Biochemist: A proline sits in one of the helices at the site on our target, an XRE family transcriptional regulator from Aerococcus. Here are the two chains.

Target: MFPEILKSYRKSRGLTQKELANRLHVSQPTIGSWEVGRTEPNQEMQKKIADFFGISVNTLLGVDDNDSVDLKVLLKNSSMTYGGKEISDHDLKVLEGIVESLLGGDEGGDR

Starting minibinder: SEEALAREYYDLSEYLFKALKKKVKKHPEDKKLQALVKEAEALLKAIEASGDPPKYEEALADLDERISDALD

Predicted structure:
């Protein structure tokens, strides 16, 4: 449910309702109303909230409980393997850079 | 505006007060919930009587947080 999901993500980032309200350019009682289910953000605001937390709108709304995982968080784990072979910390950094290039970072990280 | 923000707090407090009254019905012997209901009723009545909602914004924010915690 959106209200519980919003509160959970806000707290995981260490933000107060006031701080989140400032980041999203809304009033603090707007955040409070969302987190208790009194009101709901419109679609444009839902996109802004999802973008802020680095998740999909579907994850934010709990509409489709697919296992959408933030790849940046996943890549921080040093115990990852590929094809049964452990991936070094150096190679994980290279992979992170490639992903960032594909999503809007530098051009052609493969070069 | 200051008045618009105070109205937003007041509307949230009324919503939370409704939820609190429902919880008190389910737990009629919980004295802490009963005291909270009385406190919320008194504050909302004071705001209506004063006609000055911005004066009560901090009290409303505190009350809203305490009601929200009691509902969890």

Structural biologist: That is the target's Pro29. The binder's first helix lies across it and continues past the target's Gly32, Ser33, Val36 and Arg38. Every structure and binding effect here, however plausible, is computed rather than measured.

Biochemist: The first step is L60A, in the binder's third helix, where the leucine has no steady hold on the target. What happens?

Structural biologist: Predicted binding is greatly improved, and this becomes the running best. Ala60 makes no steady contact either, but the binder's Ala61 now rests against target Gln28, while its Glu65 meets Gln17 and forms a salt bridge with Arg10. Perhaps losing bulk lets this helix settle against the target.

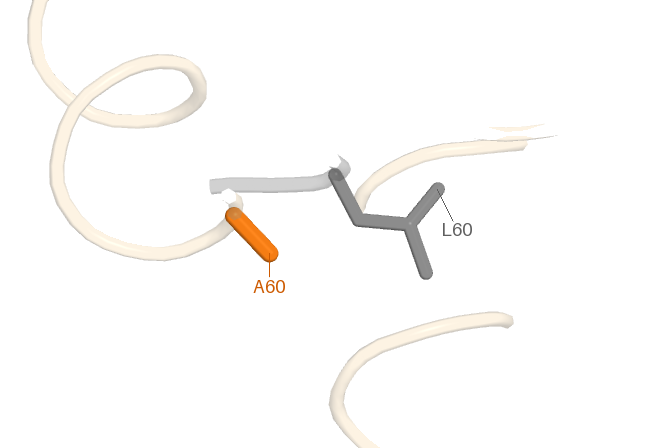
L60A, with no target residue near enough to draw; close-ups show old side chains gray, new ones orange and target residues blue. Throughout, dashed lines are the polar contacts of just the one model drawn; the description keeps to bonds found in a majority of the models.

Biochemist: Next, E8M/Y15E/S68A. Glu8 hydrogen-bonds to target Ser27 and touches Pro29, Tyr15 lies against Val36 and Arg38, and Ser68 hydrogen-bonds to Lys7.

Structural biologist: It ranks far worse, with no reliable pose. Two hydrogen-bonding side chains and a ring disappear together, so the blame can't be divided.

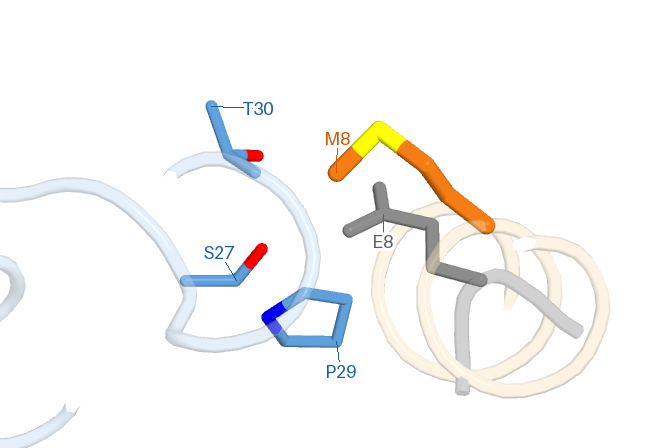
E8M overlaid on the earlier pose, beside target Ser27, Pro29 and Thr30.

Biochemist: E8Y/Y15N/E65T replaces Glu8 and Tyr15 again, along with the glutamate paired with target Arg10.

Structural biologist: The modelled interaction gets much weaker, and the binder's placement is uncertain. Threonine cannot form that salt bridge, and asparagine probably covers Val36 poorly.

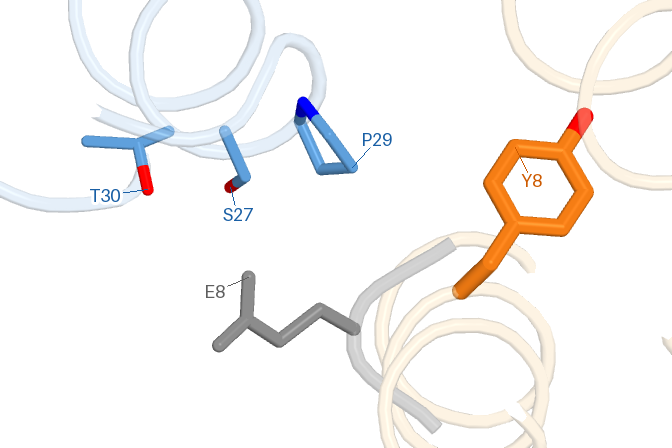
E8Y overlaid on the earlier pose, near target Ser27, Pro29 and Thr30.

Biochemist: What about E8L/Y9R/D11W/L12V? Like Glu8, Tyr9 touches target Pro29; Asp11 grazes Arg38, and Leu12 covers Pro29, Gly32 and Ser33.

Structural biologist: That is predicted to be very damaging, and no clear binding mode emerges. Three residues around the proline change at once, plausibly spoiling the fit.

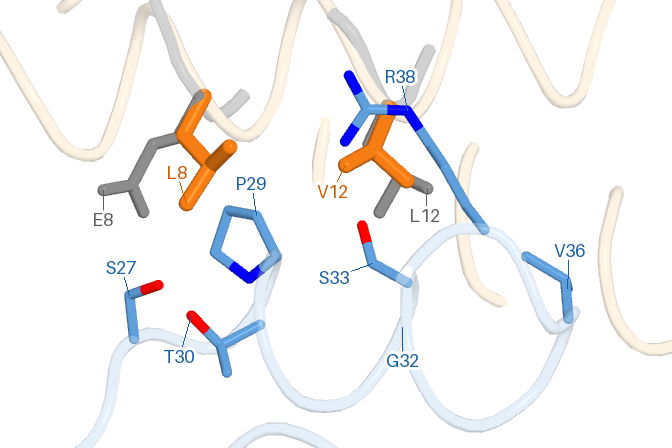
L12V and E8L overlaid on the earlier pose, with target Ser27, Pro29, Gly32 and Ser33.

Biochemist: L12I/Y15Q/D72E alters Leu12, Tyr15 and the terminal aspartate, which forms a salt bridge with target Lys7.

Structural biologist: Predicted binding is sharply reduced, without a dependable pose. Position 72 keeps its charge, so I suspect the lost ring or isoleucine's branching near the backbone.

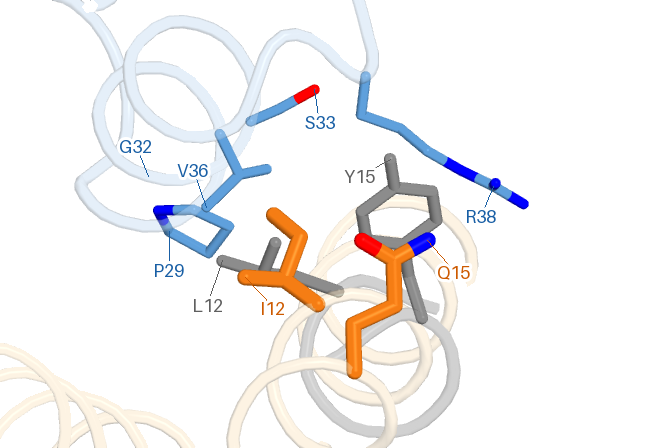
L12I and Y15Q, with target Pro29, Gly32, Ser33, Val36 and Arg38.

Biochemist: And Y15G alone, removing the side chain that lies on target Val36 and Arg38?

Structural biologist: It ranks far worse and finds no convincing position, so this one change is enough. Glycine offers no side chain to pack and may also loosen the helix.

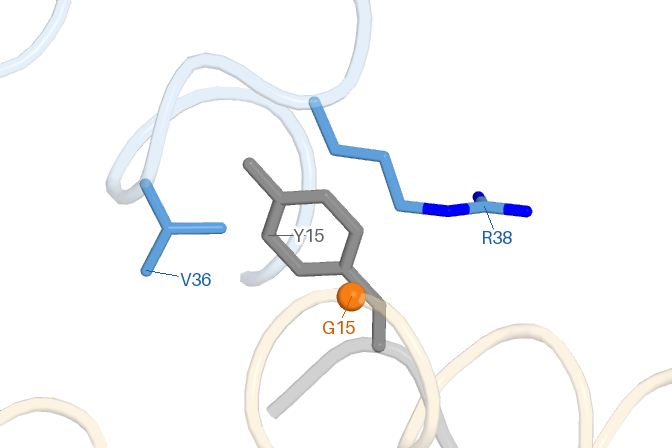
Y15G overlaid on the earlier pose, facing target Val36 and Arg38.

Biochemist: Then D11Y/Y15Q/A61L/D69E. Asp11 and Tyr15 are by target Arg38, Ala61 touches Gln28, and Asp69 pairs with Lys7 and Lys11.

Structural biologist: The modelled interaction becomes far weaker, with the arrangement unresolved. Losing Tyr15 might suffice, though leucine could also crowd Gln28.

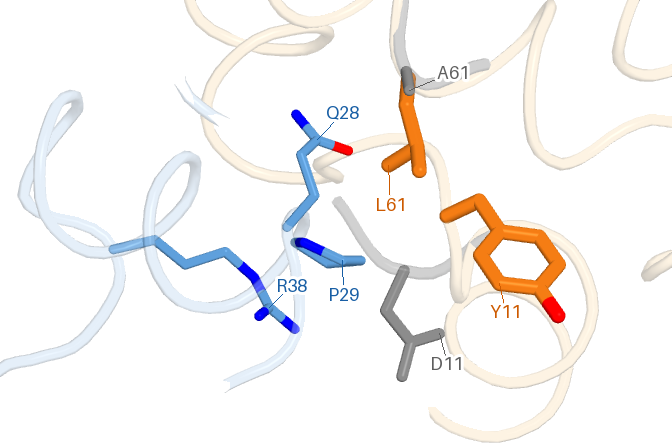
D11Y and A61L overlaid on the earlier pose, with target Gln28, Pro29 and Arg38.

Biochemist: E8K/L12E/Y15G/K21E changes three contacts along the target's Ser27 to Arg38 stretch, plus a lysine with no steady partner.

Structural biologist: Predicted binding is heavily reduced, and no pose can be trusted. It includes Y15G, so it says little about the other changes.

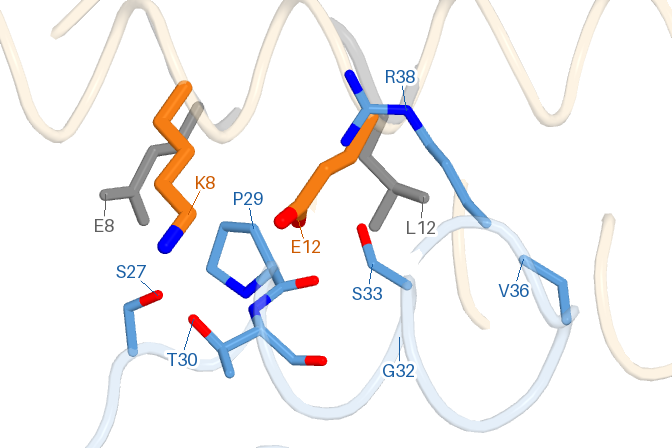
L12E and E8K overlaid on the earlier pose, near target Ser27, Pro29, Gly32 and Ser33.

Biochemist: How does E8Y/D11P/L12I/D69A fare? Those residues meet the target around Pro29, at Arg38 and at the two lysines.

Structural biologist: It ranks much worse, again lacking a credible pose. Proline may disrupt the binder's first helix, and alanine gives up the charge pairing, but neither is isolated.

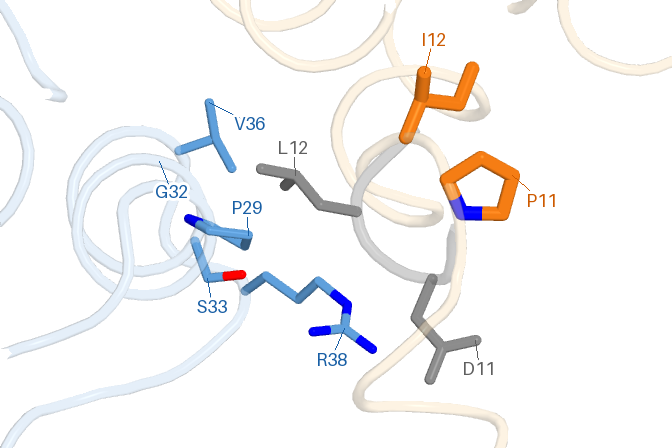
L12I and D11P overlaid on the earlier pose, with target Pro29, Gly32, Ser33 and Arg38.

Biochemist: L12D/Q34S/A61G replaces the leucine over target Gly32, a second-helix glutamine without steady contacts, and the alanine against Gln28.

Structural biologist: The combination is predicted to be highly damaging, leaving the complex poorly defined. Burying aspartate's charge where leucine sat is a likely cost.

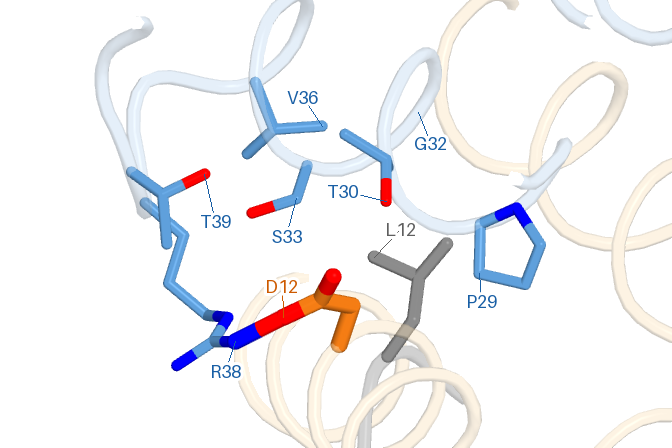
L12D, with target Pro29, Gly32, Ser33, Val36 and Arg38.

Biochemist: In Y9F/L12A/D69Q, the first two positions touch target Pro29 and the third pairs with Lys7 and Lys11.

Structural biologist: The modelled interaction weakens greatly, with no firm placement. Alanine may be too short to cover the patch, and glutamine lacks the charge.

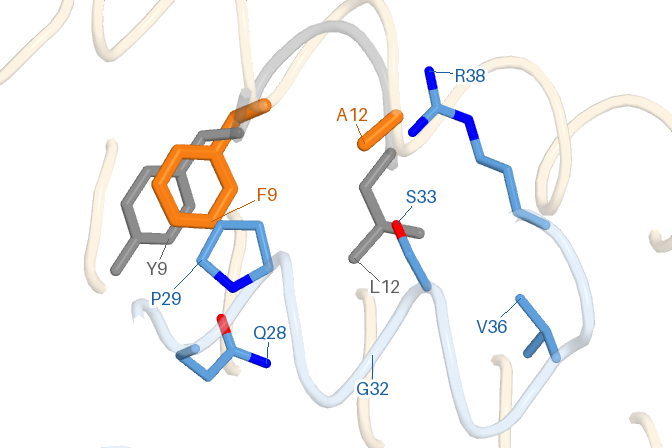
L12A and Y9F overlaid on the earlier pose, near target Gln28, Pro29, Gly32 and Ser33.

Biochemist: Y9T/A61H/E65S/D69Q changes the residues meeting target Pro29, Gln28, Arg10 and the lysines, respectively.

Structural biologist: It ranks far worse. The binder shifts: His61 still meets Gln28, but Thr9 only brushes Pro29, and Ser65 and Gln69 hold nothing steadily. Leu12 leaves Pro29, and Ser68 and Asp72 lose their bonds to Lys7. Removing two acids may have unmoored the third helix.

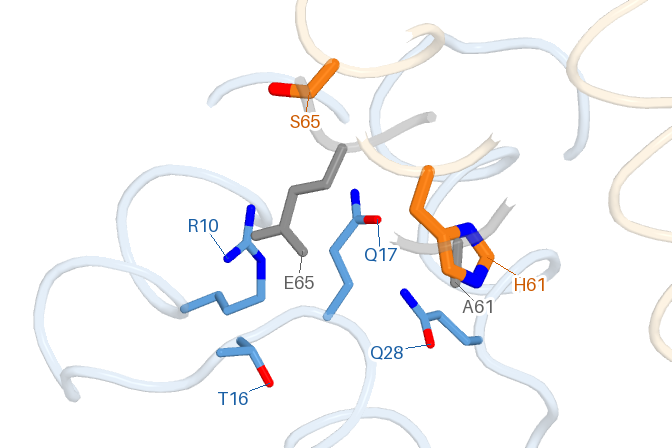
E65S and A61H, with target Arg10, Thr16, Gln17 and Gln28.

Biochemist: What of L12M alone, at the position covering target Pro29, Gly32 and Ser33?

Structural biologist: It is predicted to be tolerated, ranking about the same, so the L60A design remains the running best. Methionine touches the same three residues, presumably because it is similarly sized and nonpolar.

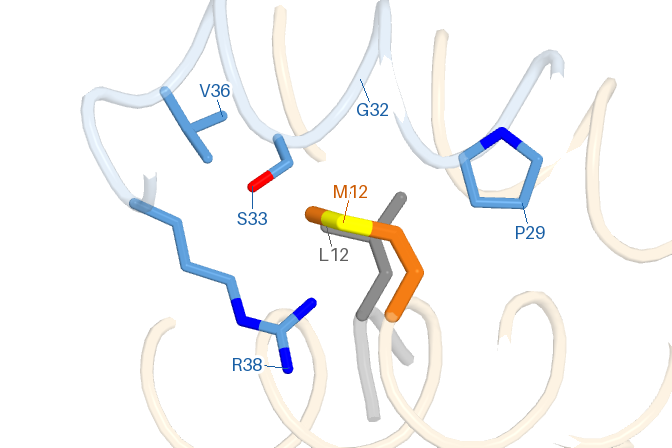
L12M, with target Pro29, Gly32, Ser33, Val36 and Arg38.

Biochemist: Now Y15F/A61G/D64N. Tyr15 lies on target Val36 and Arg38, Ala61 touches Gln28, and Asp64 has no steady partner.

Structural biologist: Predicted binding is improved, and all three carry forward. Phe15 keeps both contacts, suggesting the hydroxyl is dispensable. Gly61 just skims Gln17 and Gln28, and Asn64 stays unengaged. The binder's Leu5 comes against Pro29 and its Tyr9 hydrogen-bonds to Gln28. No single change can claim the gain.

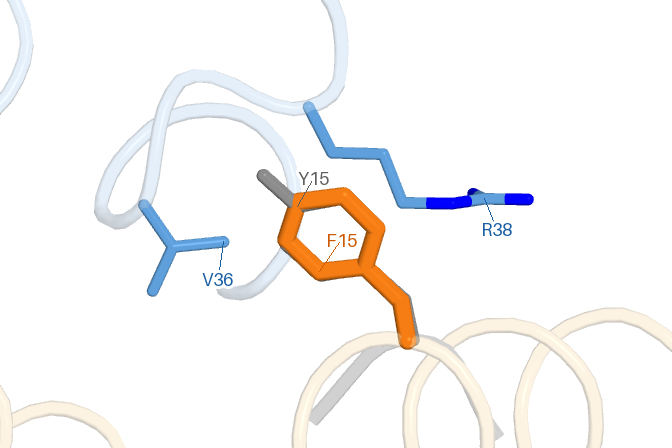
Y15F, facing target Val36 and Arg38.

Biochemist: And A6M/L12M/L16Y/A46K? Neither alanine has a steady contact, Leu12 covers the proline patch, and Leu16 touches target Val36.

Structural biologist: The modelled interaction gets stronger, making this the running best. Tyr16 keeps Val36 and adds a hydrogen bond to target Gln17. Met12 retains its patch, while Met6 and Lys46 hold nothing steadily. The binder's Gly61 backbone bonds to Gln28, and its Glu65 gives up Arg10 for Thr16 and the Lys18 backbone. The contacts just gained by Leu5 and Tyr9 disappear. Tyrosine's extra reach is a plausible contributor, though never tested alone.

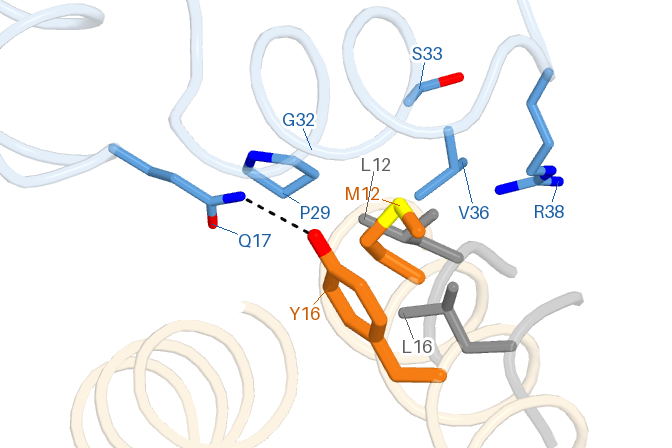
L12M and L16Y, with target Gln17, Pro29, Gly32, Ser33 and Val36.

Biochemist: F15M swaps the phenylalanine lying against target Val36 and Arg38.

Structural biologist: It is predicted to be very damaging. Met15 touches both residues, so the contacts alone don't explain it. A flat, rigid ring may fit there better than a flexible chain.

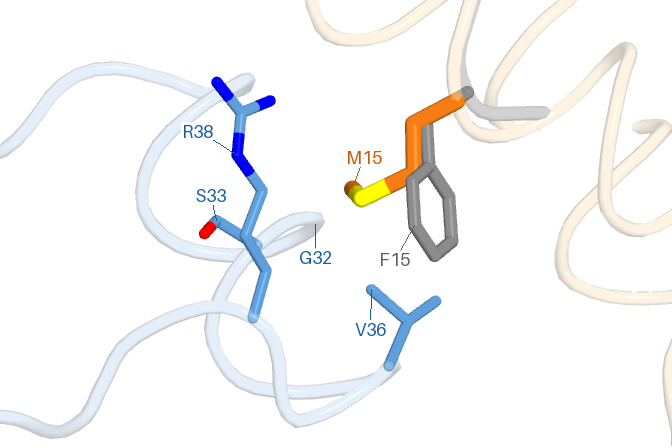
F15M, with target Gly32, Ser33, Val36 and Arg38.

Biochemist: Which design comes out on top?

Structural biologist: The one carrying A6M/L12M/Y15F/L16Y/A46K/L60A/A61G/D64N. It ranks far better than the start, with a confidently predicted interface.

Final minibinder: SEEALMREYYDMSEFYFKALKKKVKKHPEDKKLQALVKEAEALLKKIEASGDPPKYEEAAGDLNERISDALD

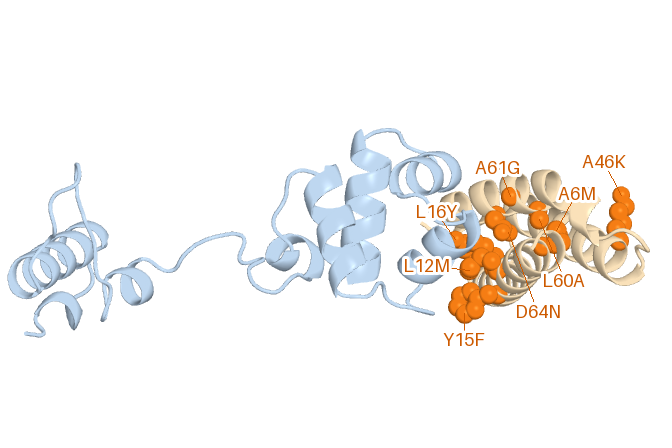
The final complex, with the target pale blue, the binder pale orange and side chains differing from the start as orange spheres.

Biochemist: So what does this target want from a binder?

Structural biologist: The predictions favor an aromatic ring at binder position 15, against target Val36 and Arg38, and leucine or methionine at 12, over Pro29, Gly32 and Ser33. Binder Glu8 and Tyr9 flank the proline, while Tyr16 links Val36 and Gln17.

On the third helix, they favor alanine over leucine at 60. The best design also has glycine at 61 beside target Gln28, Glu65 and Ser68 hydrogen-bonding around Gln17, and aspartates at 69 and 72 facing the target's lysines.

The clearest thing to avoid is losing the ring at 15. Small, charged or beta-branched residues at 12, replacing Glu8, and removing the third helix's acids also look unfavorable, though those changes only ever appear alongside others.